Biochemist: The target is a bacterial YdhG-like domain-containing protein.

Target sequence: MAFQKASQESGPLAVRHFLDKLEHPLKQEIEVVRALILAAKPELNEHIKWNAPSFCLQQEDRITFNLKSRDSIRLIFHRGAKAKAPLGKGYLIEDASGLLDWAAPDRAIATFTGMADVEAKKAALADVVKAWLAKAGEES

Starting minibinder: SAADEAFDREMMKKALEIRKELESGKGVNYPEHDHNVFMMQQTVSGDPELKRLLKELAKMVREKMAQ

Backbone model:
């Protein structure tokens, strides 16, 4: 592997660097949730945006960590920054498990409070990640 | 933390730039601002002045998009 300069950090290296320096009580849970997201959709590209790890598909951010709380982890599910018409009807996906708290038809939050909570929700997370990415990417 | 404070300062600068663009009214990418203001609201650490500004911007953008 050719050496990469720090000033030209690739997305995955930037995420690794960020996580290595991260001081968060739930750091291990963050690592597990990141791994679960990547396992659910290996085609995701990761980078640092919004002061946190963010996952994109086809150059559009779709899932972004919110790490501001010390006693929980949030995942922001969204459609990225490119101009998009508002959804006309209903929520972007069906969330049978109730994992998501919806802020809008195309913006939702999943919350995890510790390792037991991550384990209890990991199957639902995998389903939501796959469904979100299928629907968010259908416009192409 | 220091990183969180630096992020909030950067977000304040961006929020003020967005407000300036919204006030100009020309060539504004309203859907992009709607998205960015939402993401800022989710990710800033809690500065009351910044949170109030972001709430005002969210309202302004939604009103423009509804016209």
């Amino acid at each position: 592997m050719a050496f990469q300069k720090a000033s030209q950090e690739s997305g995955p290296l930037a995420v690794r660097h960020f996580l290595d320096k991260l001081e968060h009580p739930l750091k291990q849970e963050i690592e597990v949730v990141r791994a679960l997201i990547l396992a659910a959709k290996p085609e995701l590209n990761e980078h640092i945006k919004w002061n946190a790890p963010s996952f994109c598909l086809q150059q559009e951010d779709r899932i972004t960590f919110n790490l501001k709380s010390r006693d929980s982890i949030r995942l922001i599910f969204h459609r990225g920054a490119k101009a998009k018409a508002p959804l006309g009807k209903g929520y972007l996906i069906e969330d049978a498990s109730g994992l998501l708290d919806w802020a809008a038809p195309d913006r939702a939050i999943a919350t995890f409070t510790g390792m037991a909570d991550v384990e209890a929700k990991k199957a639902a997370l995998a389903d939501v990640v796959k469904a979100w990415l299928a629907k968010a990417g259908e416009e192409s | 933390s220091a990183a969180d404070e630096a992020f909030d300062r950067e977000m304040m600068k961006k929020a003020l730039e967005i407000r300036k663009e919204l006030e100009s009214g020309k060539g504004v990418n309203y859907p992009e601002h709607d998205h960015n203001v939402f993401m800022m609201q989710q990710t800033v650490s809690g500065d009351p002045e910044l949170k109030r500004l972001l709430k005002e911007l969210a309202k302004m953008v939604r009103e423009k998009m509804a016209q």

Structural biologist: Every structure and binding effect discussed here is computed, and none is measured.

Biochemist: The first step is N36F. Is its predicted effect on affinity enhancing, neutral or detrimental?

Structural biologist: Enhancing, so it becomes the current lead. Position 36, on the binder's second helix, lies against the target's W50 both before and after. A phenyl ring probably suits that tryptophan better than a small polar amide does. The gain comes even though the binder's R62 now sits near a like charge, the target's R107.

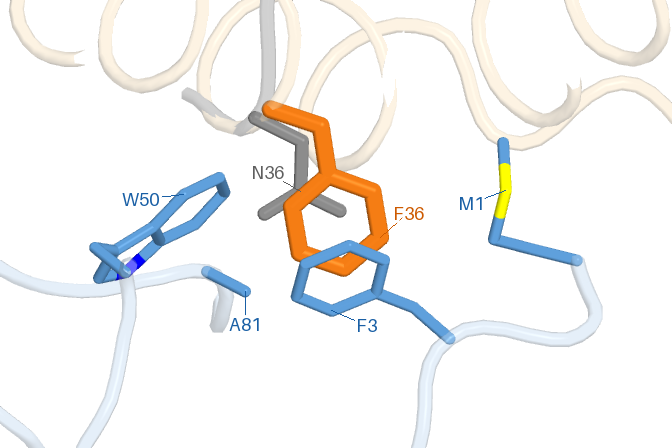
N36F near target F3, W50 and A81, with the old side chain gray, the new one orange and target residues blue. These views use one predicted model apiece and draw its polar contacts as dashes; the discussion ignores those that don't recur across predictions.

Biochemist: Is the E21K version predicted to bind better than the current lead?

Structural biologist: No, they're on par, and the lead stays. Neither side chain at this first-helix position keeps steady contact with the target, which may be why reversing the charge matters so little.

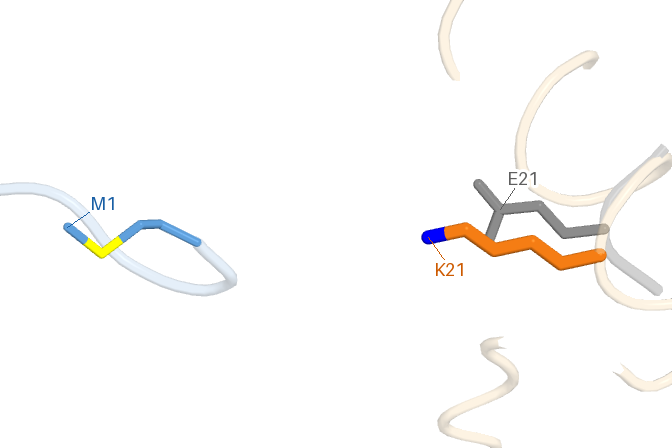
E21K, with target M1.

Biochemist: Do K14M, F36L and M39Y together give a predicted gain in affinity?

Structural biologist: No, a large loss, with no reliable placement of the binder. In the lead, K14 has no lasting target contact, F36 rests on the target's W50, and M39 fits among its W50, T64, I76 and H78. A rigid tyrosine may crowd that space, and leucine removes a ring from W50, but these effects can't be separated.

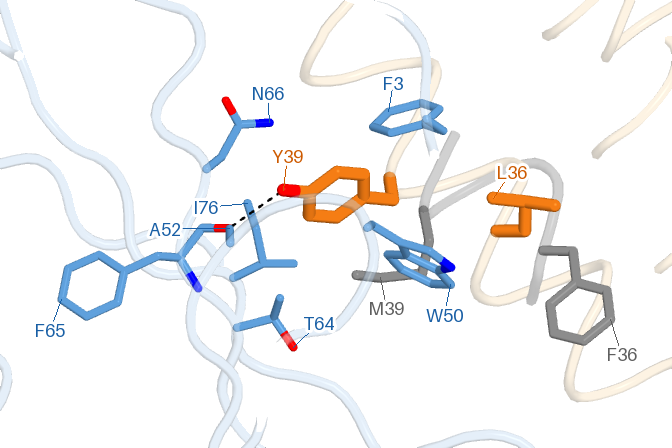
M39Y and F36L among target W50, T64, F65, N66 and I76.

Biochemist: How would you classify the computed effect of M39I?

Structural biologist: Strongly detrimental. Isoleucine still touches the target's W50 and H78 but loses T64 and I76. Being hydrophobic seems insufficient here: the site appears to need methionine's long, flexible, unbranched chain, which would also fit the tyrosine result.

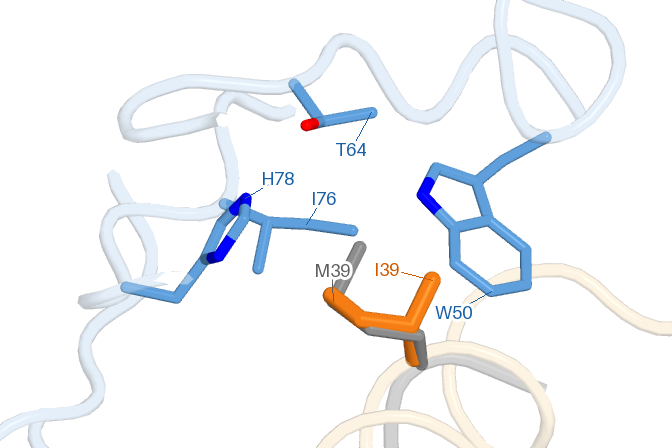
M39I, with target W50, T64, I76 and H78.

Biochemist: Would E17L, E32F and F38R make a better binder in the model?

Structural biologist: No, a far poorer one, with no trustworthy pose. In the lead, E17 has no consistent target contact and E32 only grazes the target's A81, whereas F38 lies against its I76, A103 and R107. Arginine would bring positive charge to a partly hydrophobic patch beside another arginine. That makes F38R a suspect, though it isn't isolated.

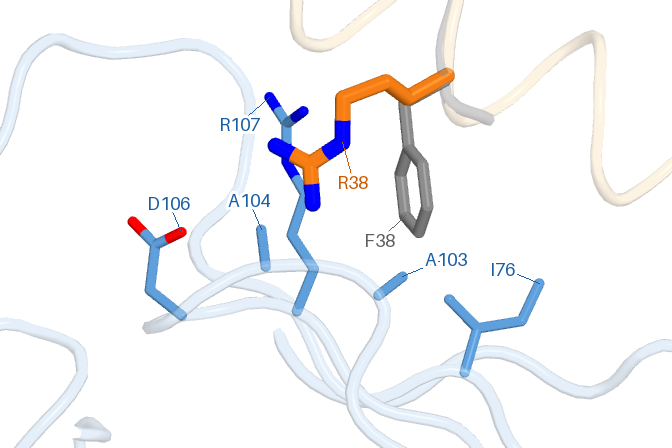
F38R laid onto the earlier design's pose, near target I76, A103 and R107.

Biochemist: Is Q42M expected to raise affinity?

Structural biologist: No, predicted affinity is about unchanged, so Q42 stays. Methionine keeps the backbone hydrogen bond to the target's N66 and the contact with I76, and adds a backbone bond to K68 and packing against I109. The extra contacts bring no clear benefit, and the structure doesn't show why.

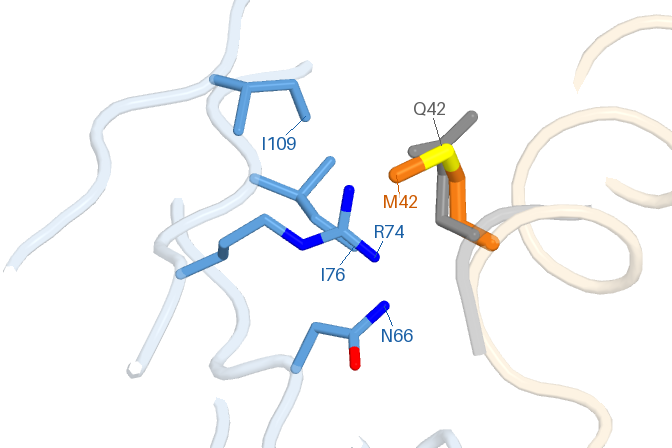
Q42M, with target N66, I76 and I109.

Biochemist: Take F7N, K14L and F36M together. Enhancing, neutral or detrimental?

Structural biologist: Detrimental, by a wide predicted margin. F7, on the first helix, covers the target's W50 and N51, while asparagine only brushes N51 and K68. The binder's D4 also loses its hydrogen bond to N51. M36 still meets W50, and both it and L14 reach the target's F3. Removing two aromatic rings from around W50 plausibly outweighs those additions, though no single swap can be blamed.

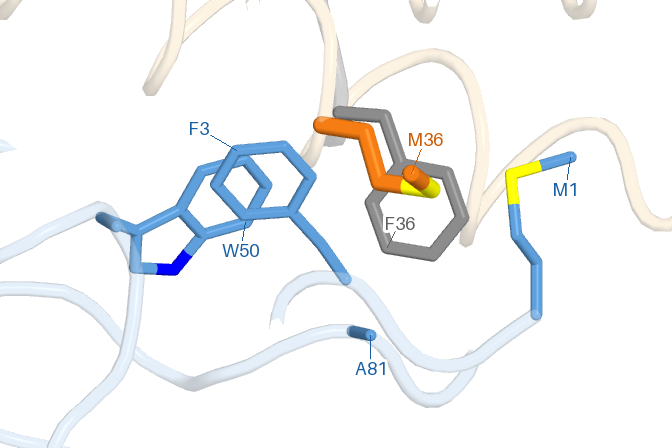
F36M, with target F3, W50 and A81.

Biochemist: Does E32Q outperform the current lead in the predictions?

Structural biologist: No, they're level, and E32 stays. Both residues just skim the target's A81 from the second helix, so the negative charge seems to contribute little.

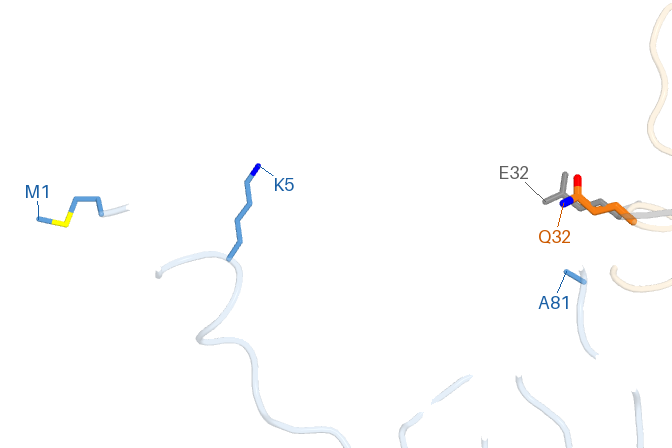
E32Q near target K5 and A81.

Biochemist: Is affinity expected to rise with F38W, M40D and Q42M?

Structural biologist: No, it's predicted to fall sharply, and the binder's position becomes uncertain. Q42M is tolerated alone, which points toward the other swaps or the combination. Tryptophan enlarges the ring facing the target's I76, A103 and R107. Aspartate replaces a methionine at the edge of the target's W50 with a charged residue that also favors helices less.

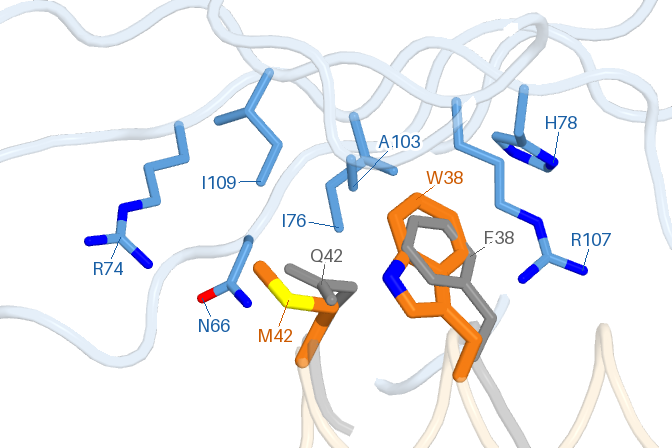
F38W and Q42M, with target N66, I76, A103, R107 and I109.

Biochemist: How does the model class F7L, E21N and F38Q as a set?

Structural biologist: Severely detrimental, with no dependable complex. Position 21 has no stable target contact in the lead, but F7 covers the target's W50 and N51, and F38 its I76, A103 and R107. Polar glutamine may be a poor match for that second patch, as arginine may be, although the accompanying swaps leave this unproven.

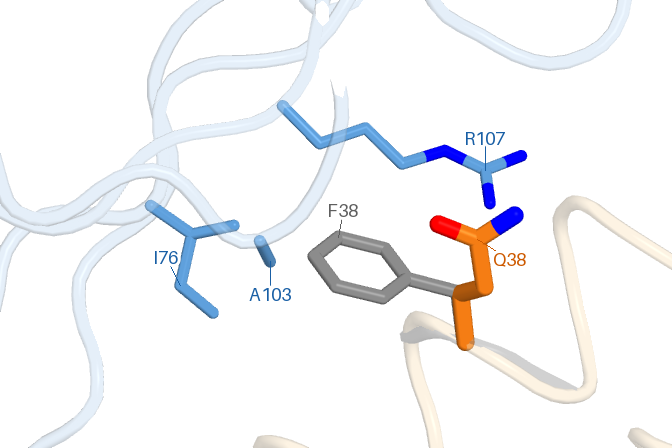
F38Q laid onto the earlier design's pose, with target I76, A103 and R107.

Biochemist: Is the A3V version a better predicted binder?

Structural biologist: No, it's comparable, and A3 stays. At the start of the first helix, valine makes only the same glancing contact with the target's N51, so its extra bulk probably buries little.

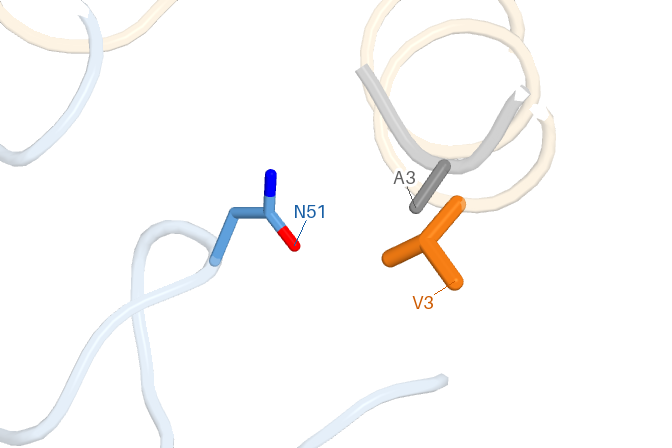
A3V beside target N51.

Biochemist: Is F38W by itself a gain-of-affinity swap?

Structural biologist: No, computed affinity holds about steady, so F38 stays. Tryptophan meets the same target residues, I76, A103 and R107, suggesting that either aromatic ring serves. With F38W and Q42M each tolerated alone, M40D becomes the likeliest cause of their joint loss, unless the swaps interfere with one another.

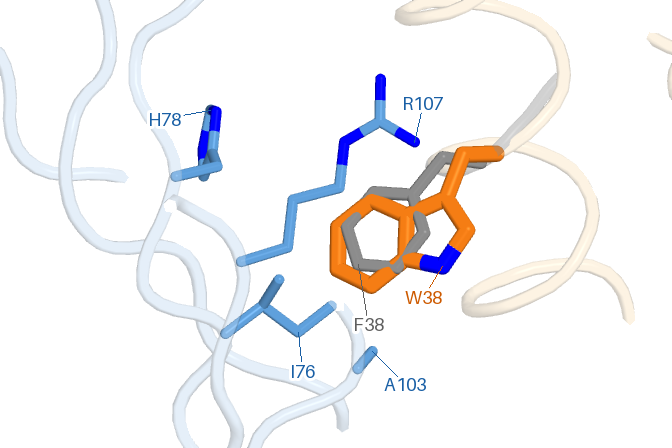
F38W, with target I76, H78, A103 and R107.

Biochemist: Which predicted category does S45T fall into?

Structural biologist: Neutral, so it isn't kept. In the loop after the second helix, serine hardly reaches the target's K68. Threonine settles against it, but that added contact is apparently too small to matter.

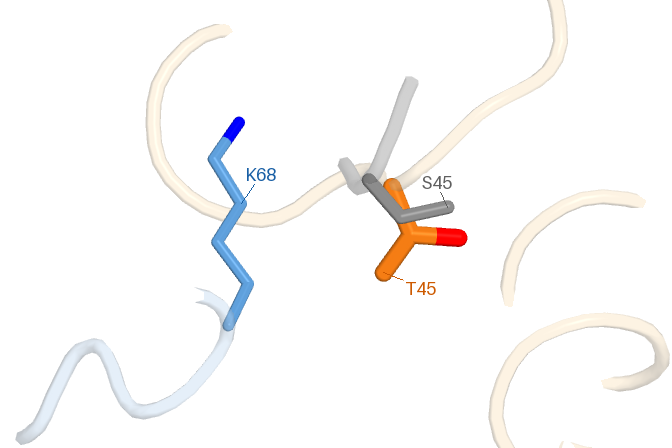
S45T beside target K68.

Biochemist: And is S45L modelled to bind better than the current lead?

Structural biologist: No, they're about equal, and S45 stays. Leucine only grazes the target's K68. The binder's R62 is no longer close to the target's R107, but that separation also occurs with E21K and F38W without a gain, so the repulsion looks minor.

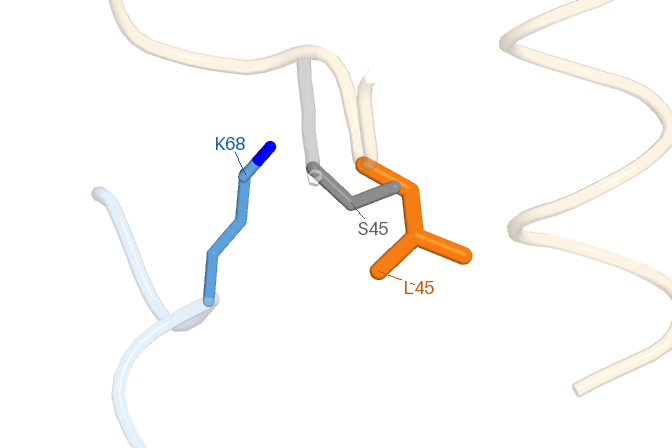
S45L beside target K68.

Biochemist: Do F7M, P31I and T43F together increase predicted affinity?

Structural biologist: Yes, it improves, and all three enter the current lead. T43, on the second helix, packs against the target's W50, whereas phenylalanine also reaches F65, N66, K68 and I76. M7 preserves the contacts with W50 and N51, and position 31 stays peripheral, now brushing A83 and K84 instead of A81.

Elsewhere on the binder, M11 and M40 close onto W50 and S45 forms a hydrogen bond to K68, while D4 loses its bond to N51. The broader packing of F43 is an attractive explanation, but the credit belongs to the set.

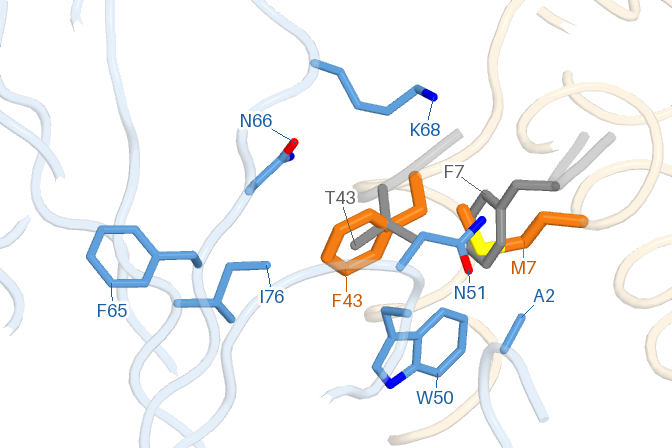
T43F and F7M, with target W50, N51, F65, N66, K68 and I76.

Biochemist: For N29I, D34E and Q42N, is the prediction enhancing, neutral or detrimental?

Structural biologist: Heavily detrimental, with no convincing pose, so the lead stays. N29, in a loop, scarcely meets the target's A83. D34 has a salt bridge and a backbone hydrogen bond with the target's R107, and longer glutamate could disturb that geometry. Asparagine at 42 may be too short to reach the target's I76 as glutamine and methionine do. The individual effects remain unresolved.

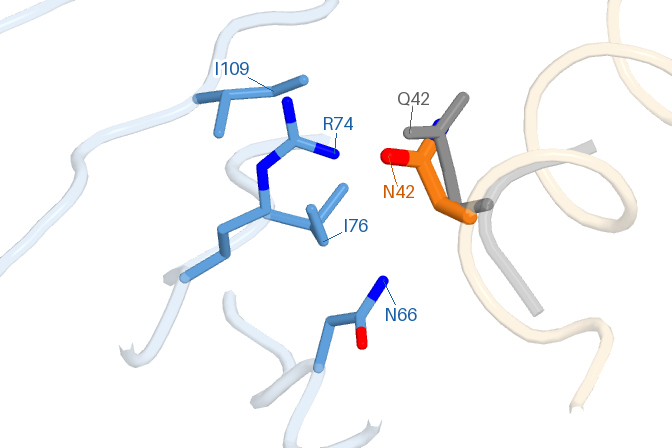
Q42N, with target N66, I76 and I109.

Biochemist: Which design is best overall?

Structural biologist: The one carrying N36F, F7M, P31I and T43F. It's predicted to bind far better than the starting design, with a confidently modelled interface.

Final sequence: SAADEAMDREMMKKALEIRKELESGKGVNYIEHDHFVFMMQQFVSGDPELKRLLKELAKMVREKMAQ

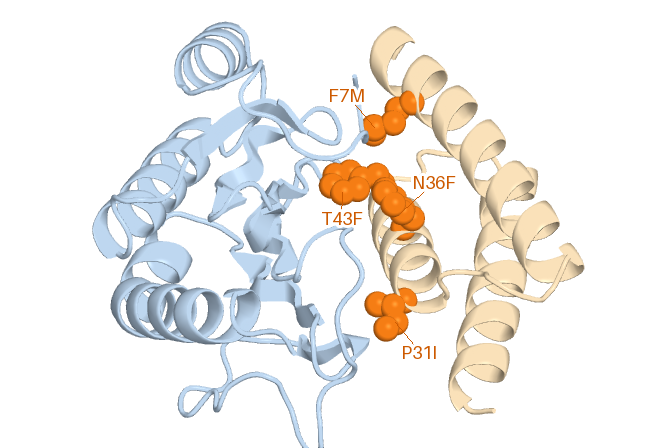
The final complex, with the target pale blue, the binder pale orange and side chains that differ from the start as orange spheres.

Biochemist: So what does this target want from a binder?

Structural biologist: The predictions favor a hydrophobic collar around the target's W50, formed by the binder's M7, M11, F36, M39, M40 and F43. Phenylalanine beats asparagine at 36, and methionine at 39 spans the gap to the target's T64 and I76. They also favor phenylalanine or tryptophan at 38, glutamine or methionine at 42 and, as part of a set, phenylalanine at 43. Around this core, the best design keeps H35 against the target's H78 and G80, with salt bridges from D4 to the target's K68 and from D34 to its R107.

The clearest thing to avoid is isoleucine at 39. Polar or charged replacements at 7, 38 and 40 also look risky, though that evidence comes only from combined swaps. The single swaps at peripheral positions 3, 21, 32 and 45 offer little predicted benefit.